Side-chain changes in a nanobody designed against a YtkA-like protein

A phenylalanine in a target loop is the most distinctive residue of this site, where it meets side chains from all three complementarity-determining regions (CDRs) of the starting nanobody. The target is a YtkA-like domain-containing protein from Betaproteobacteria. Nothing here rests on measurement, as every structure and outcome is computed.

Target sequence: MRLRSALAGLLIAAPALACDPGLPGGDAARIEGQRYVLAWRPRPAPIRLGEFFALEIAVCARDGASVPTMLRVDAQMPEHRHGMNYRPSVARAGEGRFVASGLLFHMPGRWELAFDLRAAEHGETLRASVTIP

Starting binder: EVQLVESGGGLVQPGGSLRLSCAASGRTSSIQLVGWFRQAPGQEREFVALILWSSGFTDYSDSAKGRFTISRDNAKNTVYLQMNSLKPEDTGVYFCAAIARGTRKFAYWGQGTQVTVSS

Predicted complex (target, then binder):
């Protein structure tokens, strides 16, 4: 009688995502949505109170989703119900690549970035929190 | 307080140029930086360019790089936006705004000047 339950430690890994947005460097944050996977990072890093920054953004579409044609970026403080009172400018920087410019976090606390992705037939909003001390 | 007044907008054909002015008055010694923003119909204001008051360092949105130049005339307390190679998507109301000492945000805004790029 030999008990071979050692394979019970084999983790059933979640299915590997087919899409990897491929933002180079080790400092990118990742958001996994239903249609899209998005990686982003600030430039400069870290985000500092009262200092302008940009976001480098990479997006890939999961199976069955169209490549996004537009990205809008917004930043709000949900607990204070206000934001920057303007939107950053977003430009394409390549296939699935975007740069958002002109962000400024003027108060300490929790900020929420919203990434509104649009394709011809679909859209998805992805969100990330950033806390400024 | 600080007051900002934009001028120089108008109707221009694609490929054309305009120079916008932002005249600052009031407590101008408190200004730390000035930015230009634009607002297309039905949209929020969008960042275009900025200039740091003391150092003169500049930064631009990606859509403005290579086409627009922000500058300042210290003697006139005026900030300019030279806009070249204009495209229909540059159409909108252009605002200047200032961050003053102690605010850490754009607290002072001009009334805006209309730029229309149309054939």
């Amino acid at each position: 009688m030999r008990l071979r339950s050692a394979l019970a430690g084999l983790l059933i890994a979640a299915p590997a995502l087919a899409c990897d947005p491929g933002l180079p460097g080790g400092d990118a944050a990742r958001i996994e949505g239903q249609r899209y996977v998005l990686a982003w990072r600030p430039r400069p890093a870290p985000i500092r109170l009262g200092e302008f920054f940009a976001l480098e953004i990479a997006v890939c579409a999961r199976d069955g989703a169209s490549v996004p044609t537009m990205l809008r970026v917004d930043a709000q403080m949900p607990e204070h119900r206000h934001g920057m009172n303007y939107r950053p400018s977003v430009a394409r920087a390549g296939e699935g690549r975007f740069v958002a410019s002109g962000l400024l976090f003027h108060m300490p606390g929790r900020w929420e970035l919203a990434f509104d992705l649009r394709a011809a037939e679909h859209g998805e909003t992805l969100r990330a929190s950033v806390t400024i001390p | 307080e600080v007051q900002l007044v934009e001028s120089g907008g108008g109707l221009v054909q694609p490929g054309g140029s305009l120079r916008l002015s932002c005249a600052a008055s009031g407590r101008t010694s408190s200004i730390q930086l000035v930015g230009w923003f634009r607002q297309a119909p039905g949209q929020e204001r969008e960042f275009v360019a900025l200039i740091l008051w003391s150092s003169g360092f500049t930064d631009y949105s990606d859509s403005a790089k290579g086409r627009f130049t922000i500058s300042r005339d210290n003697a006139k307390n005026t900030v300019y936006l030279q806009m070249n190679s204009l495209k229909p998507e540059d159409t909108g109301v252009y605002f200047c705004a200032a961050i003053a000492r102690g605010t850490r945000k754009f607290a002072y805004w001009g009334q805006g000047t209309q730029v229309t790029v149309s054939s």

Residues are numbered sequentially along each chain, without an antibody numbering scheme. In the starting model, binder Leu33, Leu50 and Phe106 rest against target Phe52, while binder Phe37, Arg45, Phe47 and Phe106 contact target Tyr86. Binder framework residues 44 to 47 run alongside target residues 85 to 89. Each mutant is made from, and compared with, the best design so far, called the parent sequence.

Mutant 1. With Arg104 to Pro and Phe106 to Tyr in the binder's CDR3, predicted binding comes out weaker than for the parent sequence. In the parent, Arg104 touches target Leu49, and Phe106 lies against target Phe52 and Tyr86. The mutant cannot be placed reliably on the target. Proline may constrain the loop, or the added hydroxyl may fit poorly, but the effects cannot be separated.

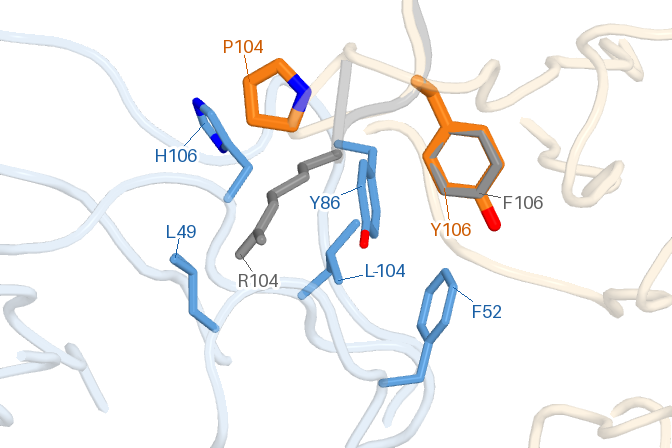
Binder Arg104 to Pro and Phe106 to Tyr are overlaid on the parent pose, with old side chains gray, new ones orange, and target Leu49, Phe52, Tyr86, Leu104 and His106 blue. In every panel, a dashed line is a polar contact in that particular model; the text follows the consensus of the predictions, so the two can differ.

Mutant 2. With Leu33 to Val in CDR1 and Phe106 to Gln, the binder is expected to hold the target less tightly. Both original side chains contact target Phe52, and no dependable binding geometry emerges for the mutant. Shortening one and making the other polar plausibly removes hydrophobic cover from that ring.

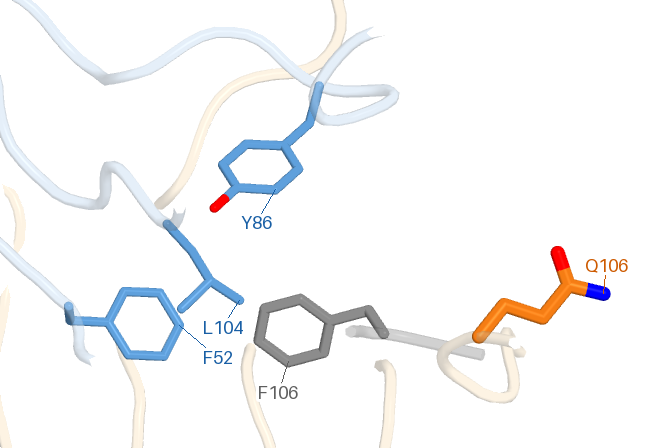
Binder Phe106 to Gln is overlaid on the parent pose beside target Phe52, Tyr86 and Leu104.

Mutant 3. For binder Arg104 to Gly with Phe106 to Tyr, the binding prediction is unfavorable. Glycine has no side chain to offer target Leu49, and the mutant's placement is too uncertain to assign new contacts. The tyrosine shared with mutant 1 is a possible cause, although it is never tested alone.

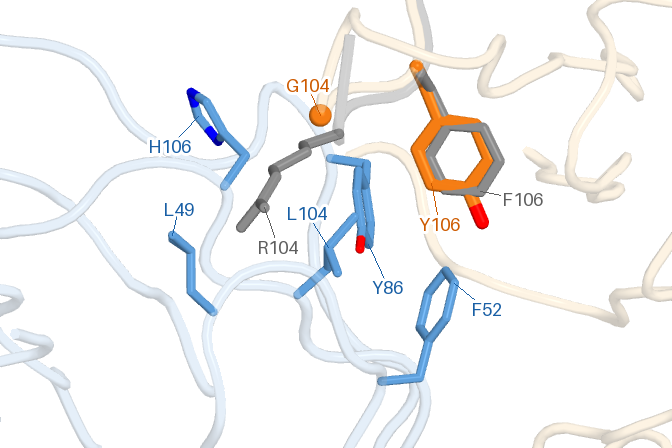
Binder Arg104 to Gly and Phe106 to Tyr are overlaid on the parent pose near target Leu49, Phe52 and Tyr86.

Mutant 4. The computed result of binder Arg104 to Asn with Phe106 to Val is a loss of binding. Both replacements are shorter and may fail to reach target Leu49, Phe52 and Tyr86, though there is again no reliable pose to confirm this. The starting design remains the parent sequence.

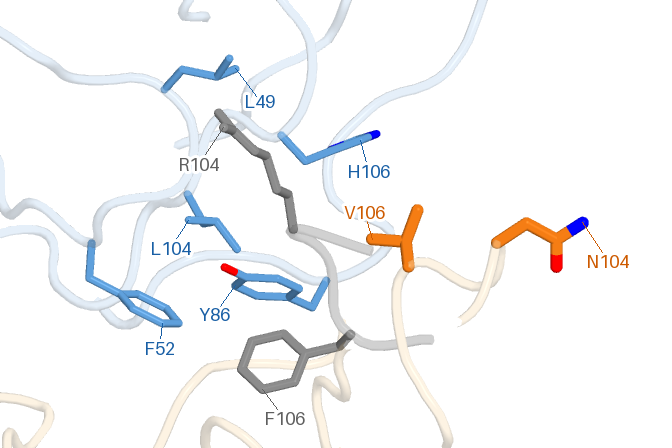
Binder Arg104 to Asn and Phe106 to Val are overlaid on the parent pose near target Leu49, Phe52 and Tyr86.

Mutant 5. Changing binder Ser54 to Gly in CDR2 has essentially no predicted effect on binding. Neither residue makes a lasting contact with the target, which probably explains why the hydroxyl is dispensable. The change is not kept.

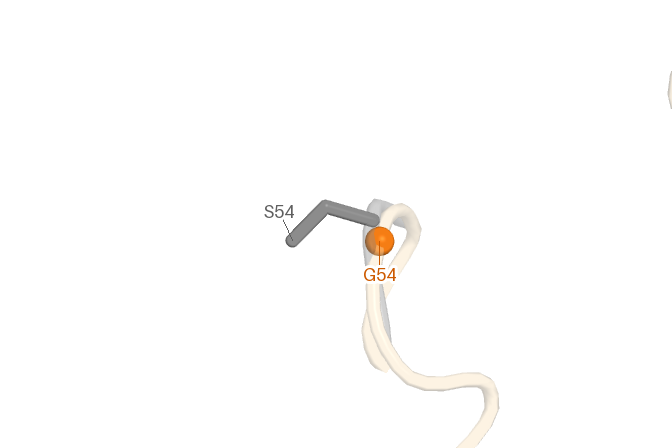
Binder Ser54 to Gly is shown, with no target residue near enough to draw.

Mutant 6. With binder Leu50 to Val in CDR2 and Arg101 to Ala in CDR3, predicted binding comes out stronger than for the parent sequence. Valine keeps the leucine's contact with target Phe52, while neither residue at binder position 101 engages the target steadily. A more compact hydrophobic group may suit the ring, but an indirect benefit from removing the arginine is also possible. Both changes enter the parent sequence.

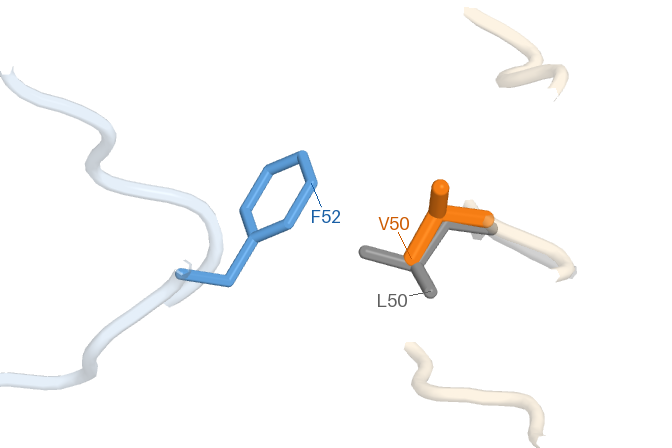
Binder Leu50 to Val is shown beside target Phe52.

Mutant 7. With Val50 to Phe and Arg104 to His, the binder is predicted to grip the target less firmly. Binder Phe50 still meets target Phe52. The histidine keeps the arginine's contact with target His106 but trades target Leu49 for Gly50, and binder Arg45 loses its hydrogen bond to the backbone of target Asn85. Either the bulk of the phenylalanine or the shorter reach of the histidine could be responsible.

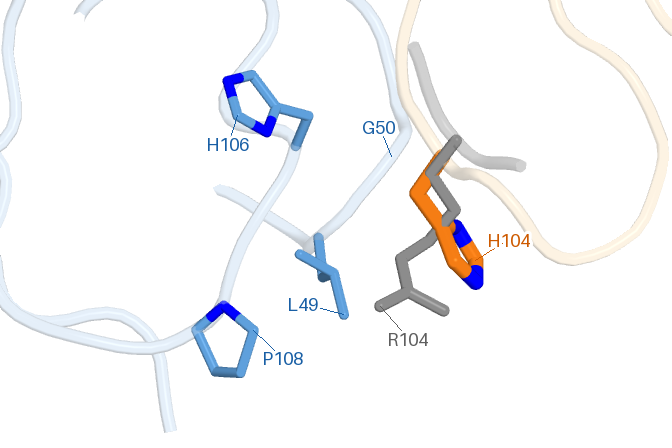
Binder Arg104 to His is shown with target Leu49, Gly50, His106 and Pro108.

Mutant 8. For binder Leu33 to Thr, the binding prediction is strongly favorable. Threonine preserves the contact with target Phe52, and binder Leu52 now settles against that ring too. Binder Glu44 also no longer sits near the like charge of target Asp74. The smaller, branched side chain may let CDR1 and CDR2 close around the ring, although any role for its hydroxyl is unclear. This mutant becomes the parent sequence.

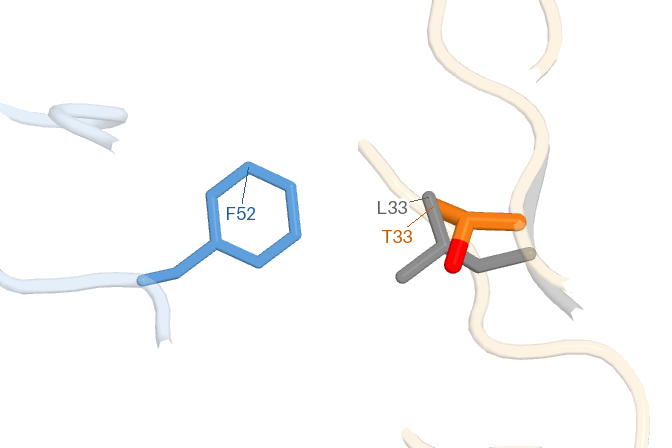
Binder Leu33 to Thr is shown beside target Phe52.

Mutant 9. The computed result of binder Thr33 to Trp with Val50 to Trp is a large loss of binding. Both tryptophans touch target Phe52, as the smaller residues do, but binder Leu52 no longer reaches it. The two indole rings together probably overfill the space around the target side chain.

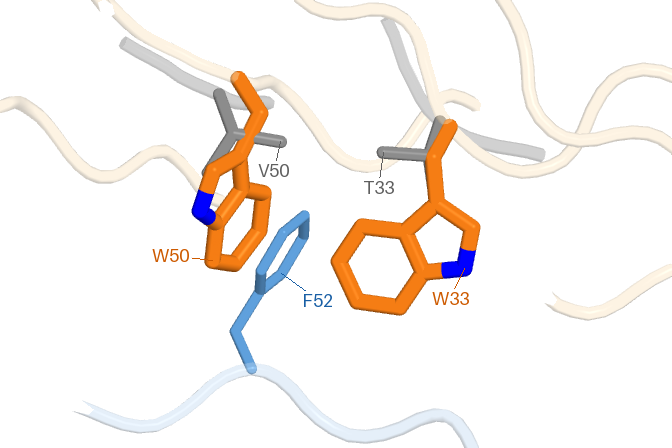
Binder Thr33 to Trp and Val50 to Trp are shown with target Phe52.

Mutant 10. Changing binder Leu52 to Ile in CDR2 leaves predicted binding about the same. Leucine rests against target Phe52, whereas isoleucine only grazes it. This suggests that the leucine contact alone does not account for the gain in mutant 8. The parent sequence keeps leucine.

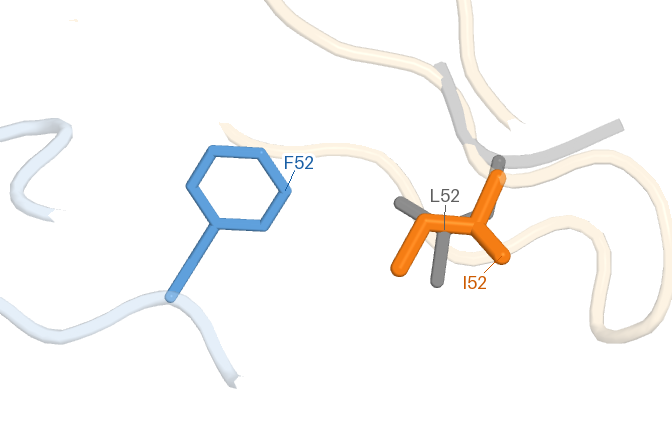
Binder Leu52 to Ile is shown beside target Phe52.

Mutant 11. With binder Ser54 to Gly, now in the updated parent sequence, modelled binding comes out about equal. The position again has no persistent target contact before or after the change, and serine is retained.

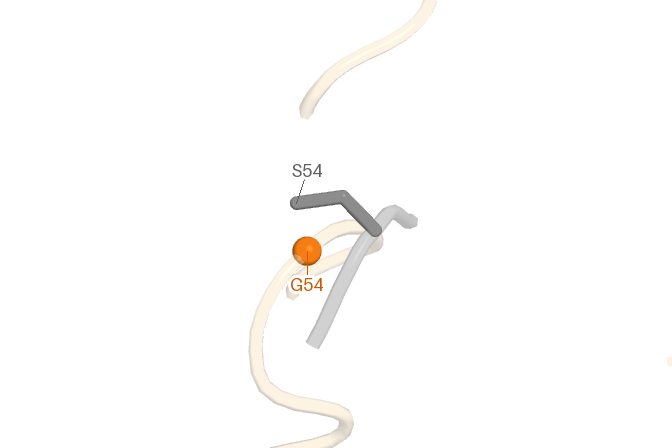
Binder Ser54 to Gly is shown without any target residue in drawing range.

Mutant 12. With Val50 to Thr, the binder is expected to bind less tightly. Threonine still touches target Phe52, but binder Leu52 loses its contact with the ring. Because valine and threonine are similar in shape, the likely cost is a hydroxyl replacing a methyl group in a hydrophobic spot. The residue that helps at binder position 33 thus does not suit position 50.

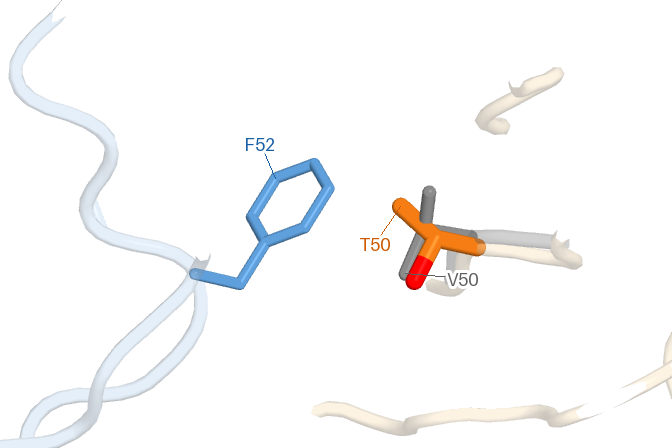
Binder Val50 to Thr is shown beside target Phe52.

Mutant 13. For binder Leu52 to Phe, the binding prediction is unfavorable. Old and new side chains both lie against target Phe52, so the contacts do not explain the result. A rigid aromatic ring may be harder to accommodate here than leucine or isoleucine.

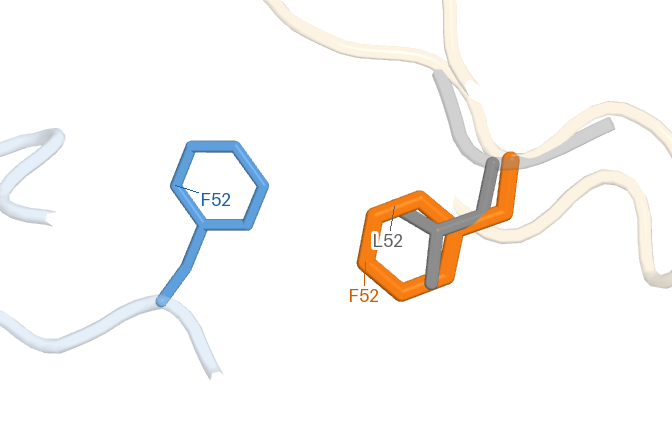
Binder Leu52 to Phe is shown beside target Phe52.

Mutant 14. The computed result of binder Phe106 to Ala is a large loss of binding. The contacts with target Phe52 and Tyr86 give way to contact with target His106, and the binder shifts. Binder Phe37 now meets target Phe52, binder Ile99 meets target Gly50, and binder Asp62 makes a backbone hydrogen bond to target Ser89. However, binder Leu52, Asp62 and Arg104 part from target Phe52, Val99 and Leu49, respectively. This isolated change suggests that the phenyl ring anchors the pose.

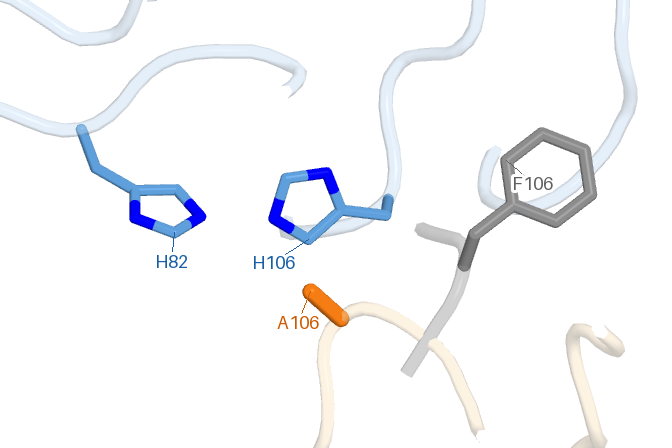
Binder Phe106 to Ala is shown near target His82 and His106, with the parent overlaid on the new pose.

Mutant 15. Changing binder Phe106 to Pro sharply decreases predicted binding. Proline also touches target His106 instead of Phe52 and Tyr86, and the binder again moves. New contacts include binder Phe37 with target Phe52 and binder Arg45 with target Tyr86. Binder Arg45 loses its hydrogen bond to target Asn85, and binder Leu52 and Asp62 leave target Phe52 and Val99. Proline's small ring apparently cannot stand in for a phenyl group.

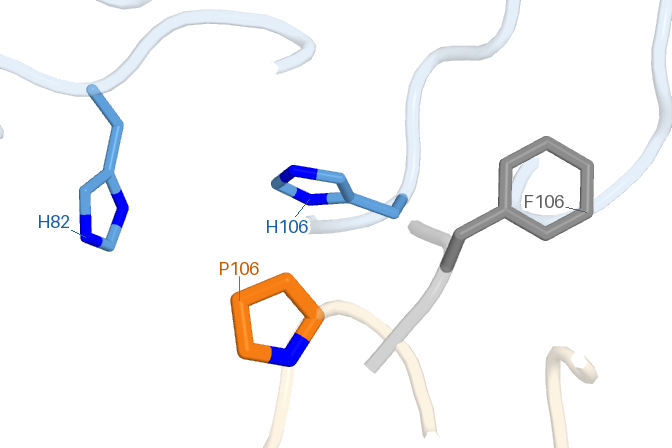
Binder Phe106 to Pro is shown near target His82 and His106, with the parent overlaid on the new pose.

Mutant 16. With binder Arg104 to Lys and Phe106 to Met, predicted binding comes out far weaker than for the parent sequence. The arginine lies along target Leu49, Gly50 and His106 and hydrogen-bonds to the His106 backbone, whereas lysine finds no stable partner despite its matching charge. Methionine meets target His106 in place of Phe52 and Tyr86, and binder Leu52, Asp62 and Lys105 lose contacts. Preserving charge and hydrophobicity appears insufficient, although the share of each change is unknown.

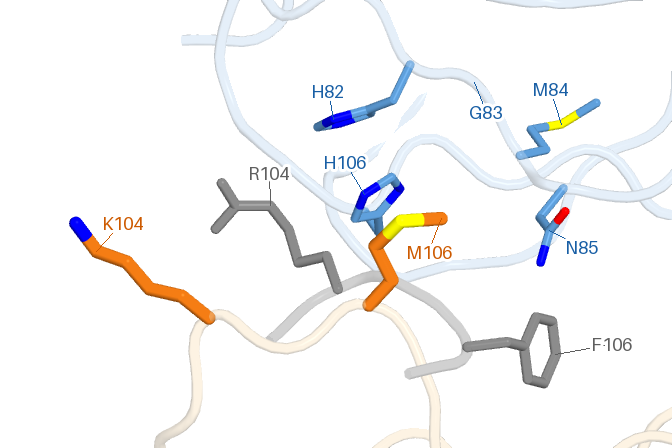
Binder Arg104 to Lys and Phe106 to Met are shown near target His82, Met84, Asn85 and His106, with the parent overlaid on the new pose.

Mutant 17. With Phe106 to Ile, the binder is expected to hold the target far less tightly. Isoleucine keeps target Tyr86 and gains target Leu104, but misses target Phe52. Binder Phe47 and Ile99 come into contact with that ring as binder Leu52 leaves it. A branched aliphatic group seems unable to span both target aromatics, and the change is discarded.

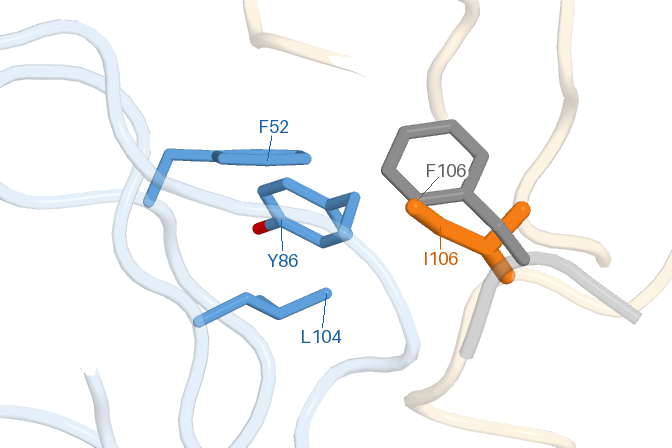
Binder Phe106 to Ile is shown with target Phe52, Tyr86 and Leu104.

The best design overall is mutant 8, which carries Leu33 to Thr, Leu50 to Val and Arg101 to Ala. It is predicted to bind far better than the starting design, and its interface is modelled with confidence.

Final binder: EVQLVESGGGLVQPGGSLRLSCAASGRTSSIQTVGWFRQAPGQEREFVAVILWSSGFTDYSDSAKGRFTISRDNAKNTVYLQMNSLKPEDTGVYFCAAIAAGTRKFAYWGQGTQVTVSS

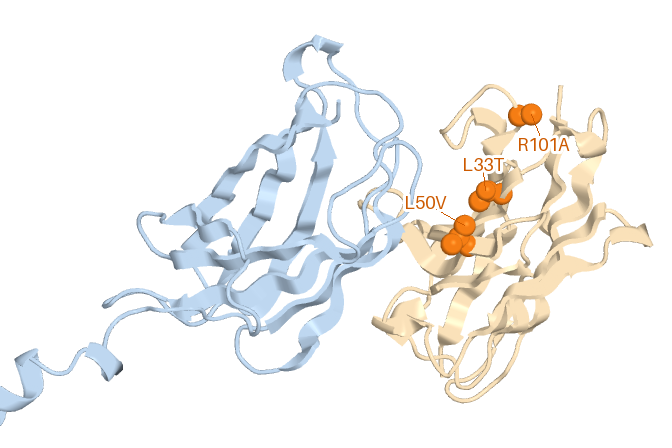
The final complex is shown with the target pale blue, the binder pale orange and the side chains that differ from the start as orange spheres.

The predictions favor a binder that surrounds target Phe52 with modestly sized side chains and bridges it to target Tyr86 with phenylalanine at binder position 106. Around the ring, they favor threonine at binder position 33, small nonpolar valine at 50, and leucine or isoleucine at 52. Binder Arg104 adds reach and a hydrogen bond to the backbone of target His106, although it is never changed alone. Serine and glycine serve equally at binder position 54, and the separate value of Ala101 is unknown.

The binder framework carries much of the remaining modelled interface, though no mutant tests it. Its Phe37 and Phe47 cover target Tyr86, its Arg45 and Phe47 pair backbones with target Arg87, and its Glu44 forms a salt bridge with that same arginine. Binder Gln43 and Glu46 hydrogen-bond to target Arg72 and Ser89, respectively. In the binder's CDRs, the predictions argue against a polar group at 50, an aromatic ring at 52, paired bulky residues at 33 and 50 and, most consistently, the replacement of Phe106.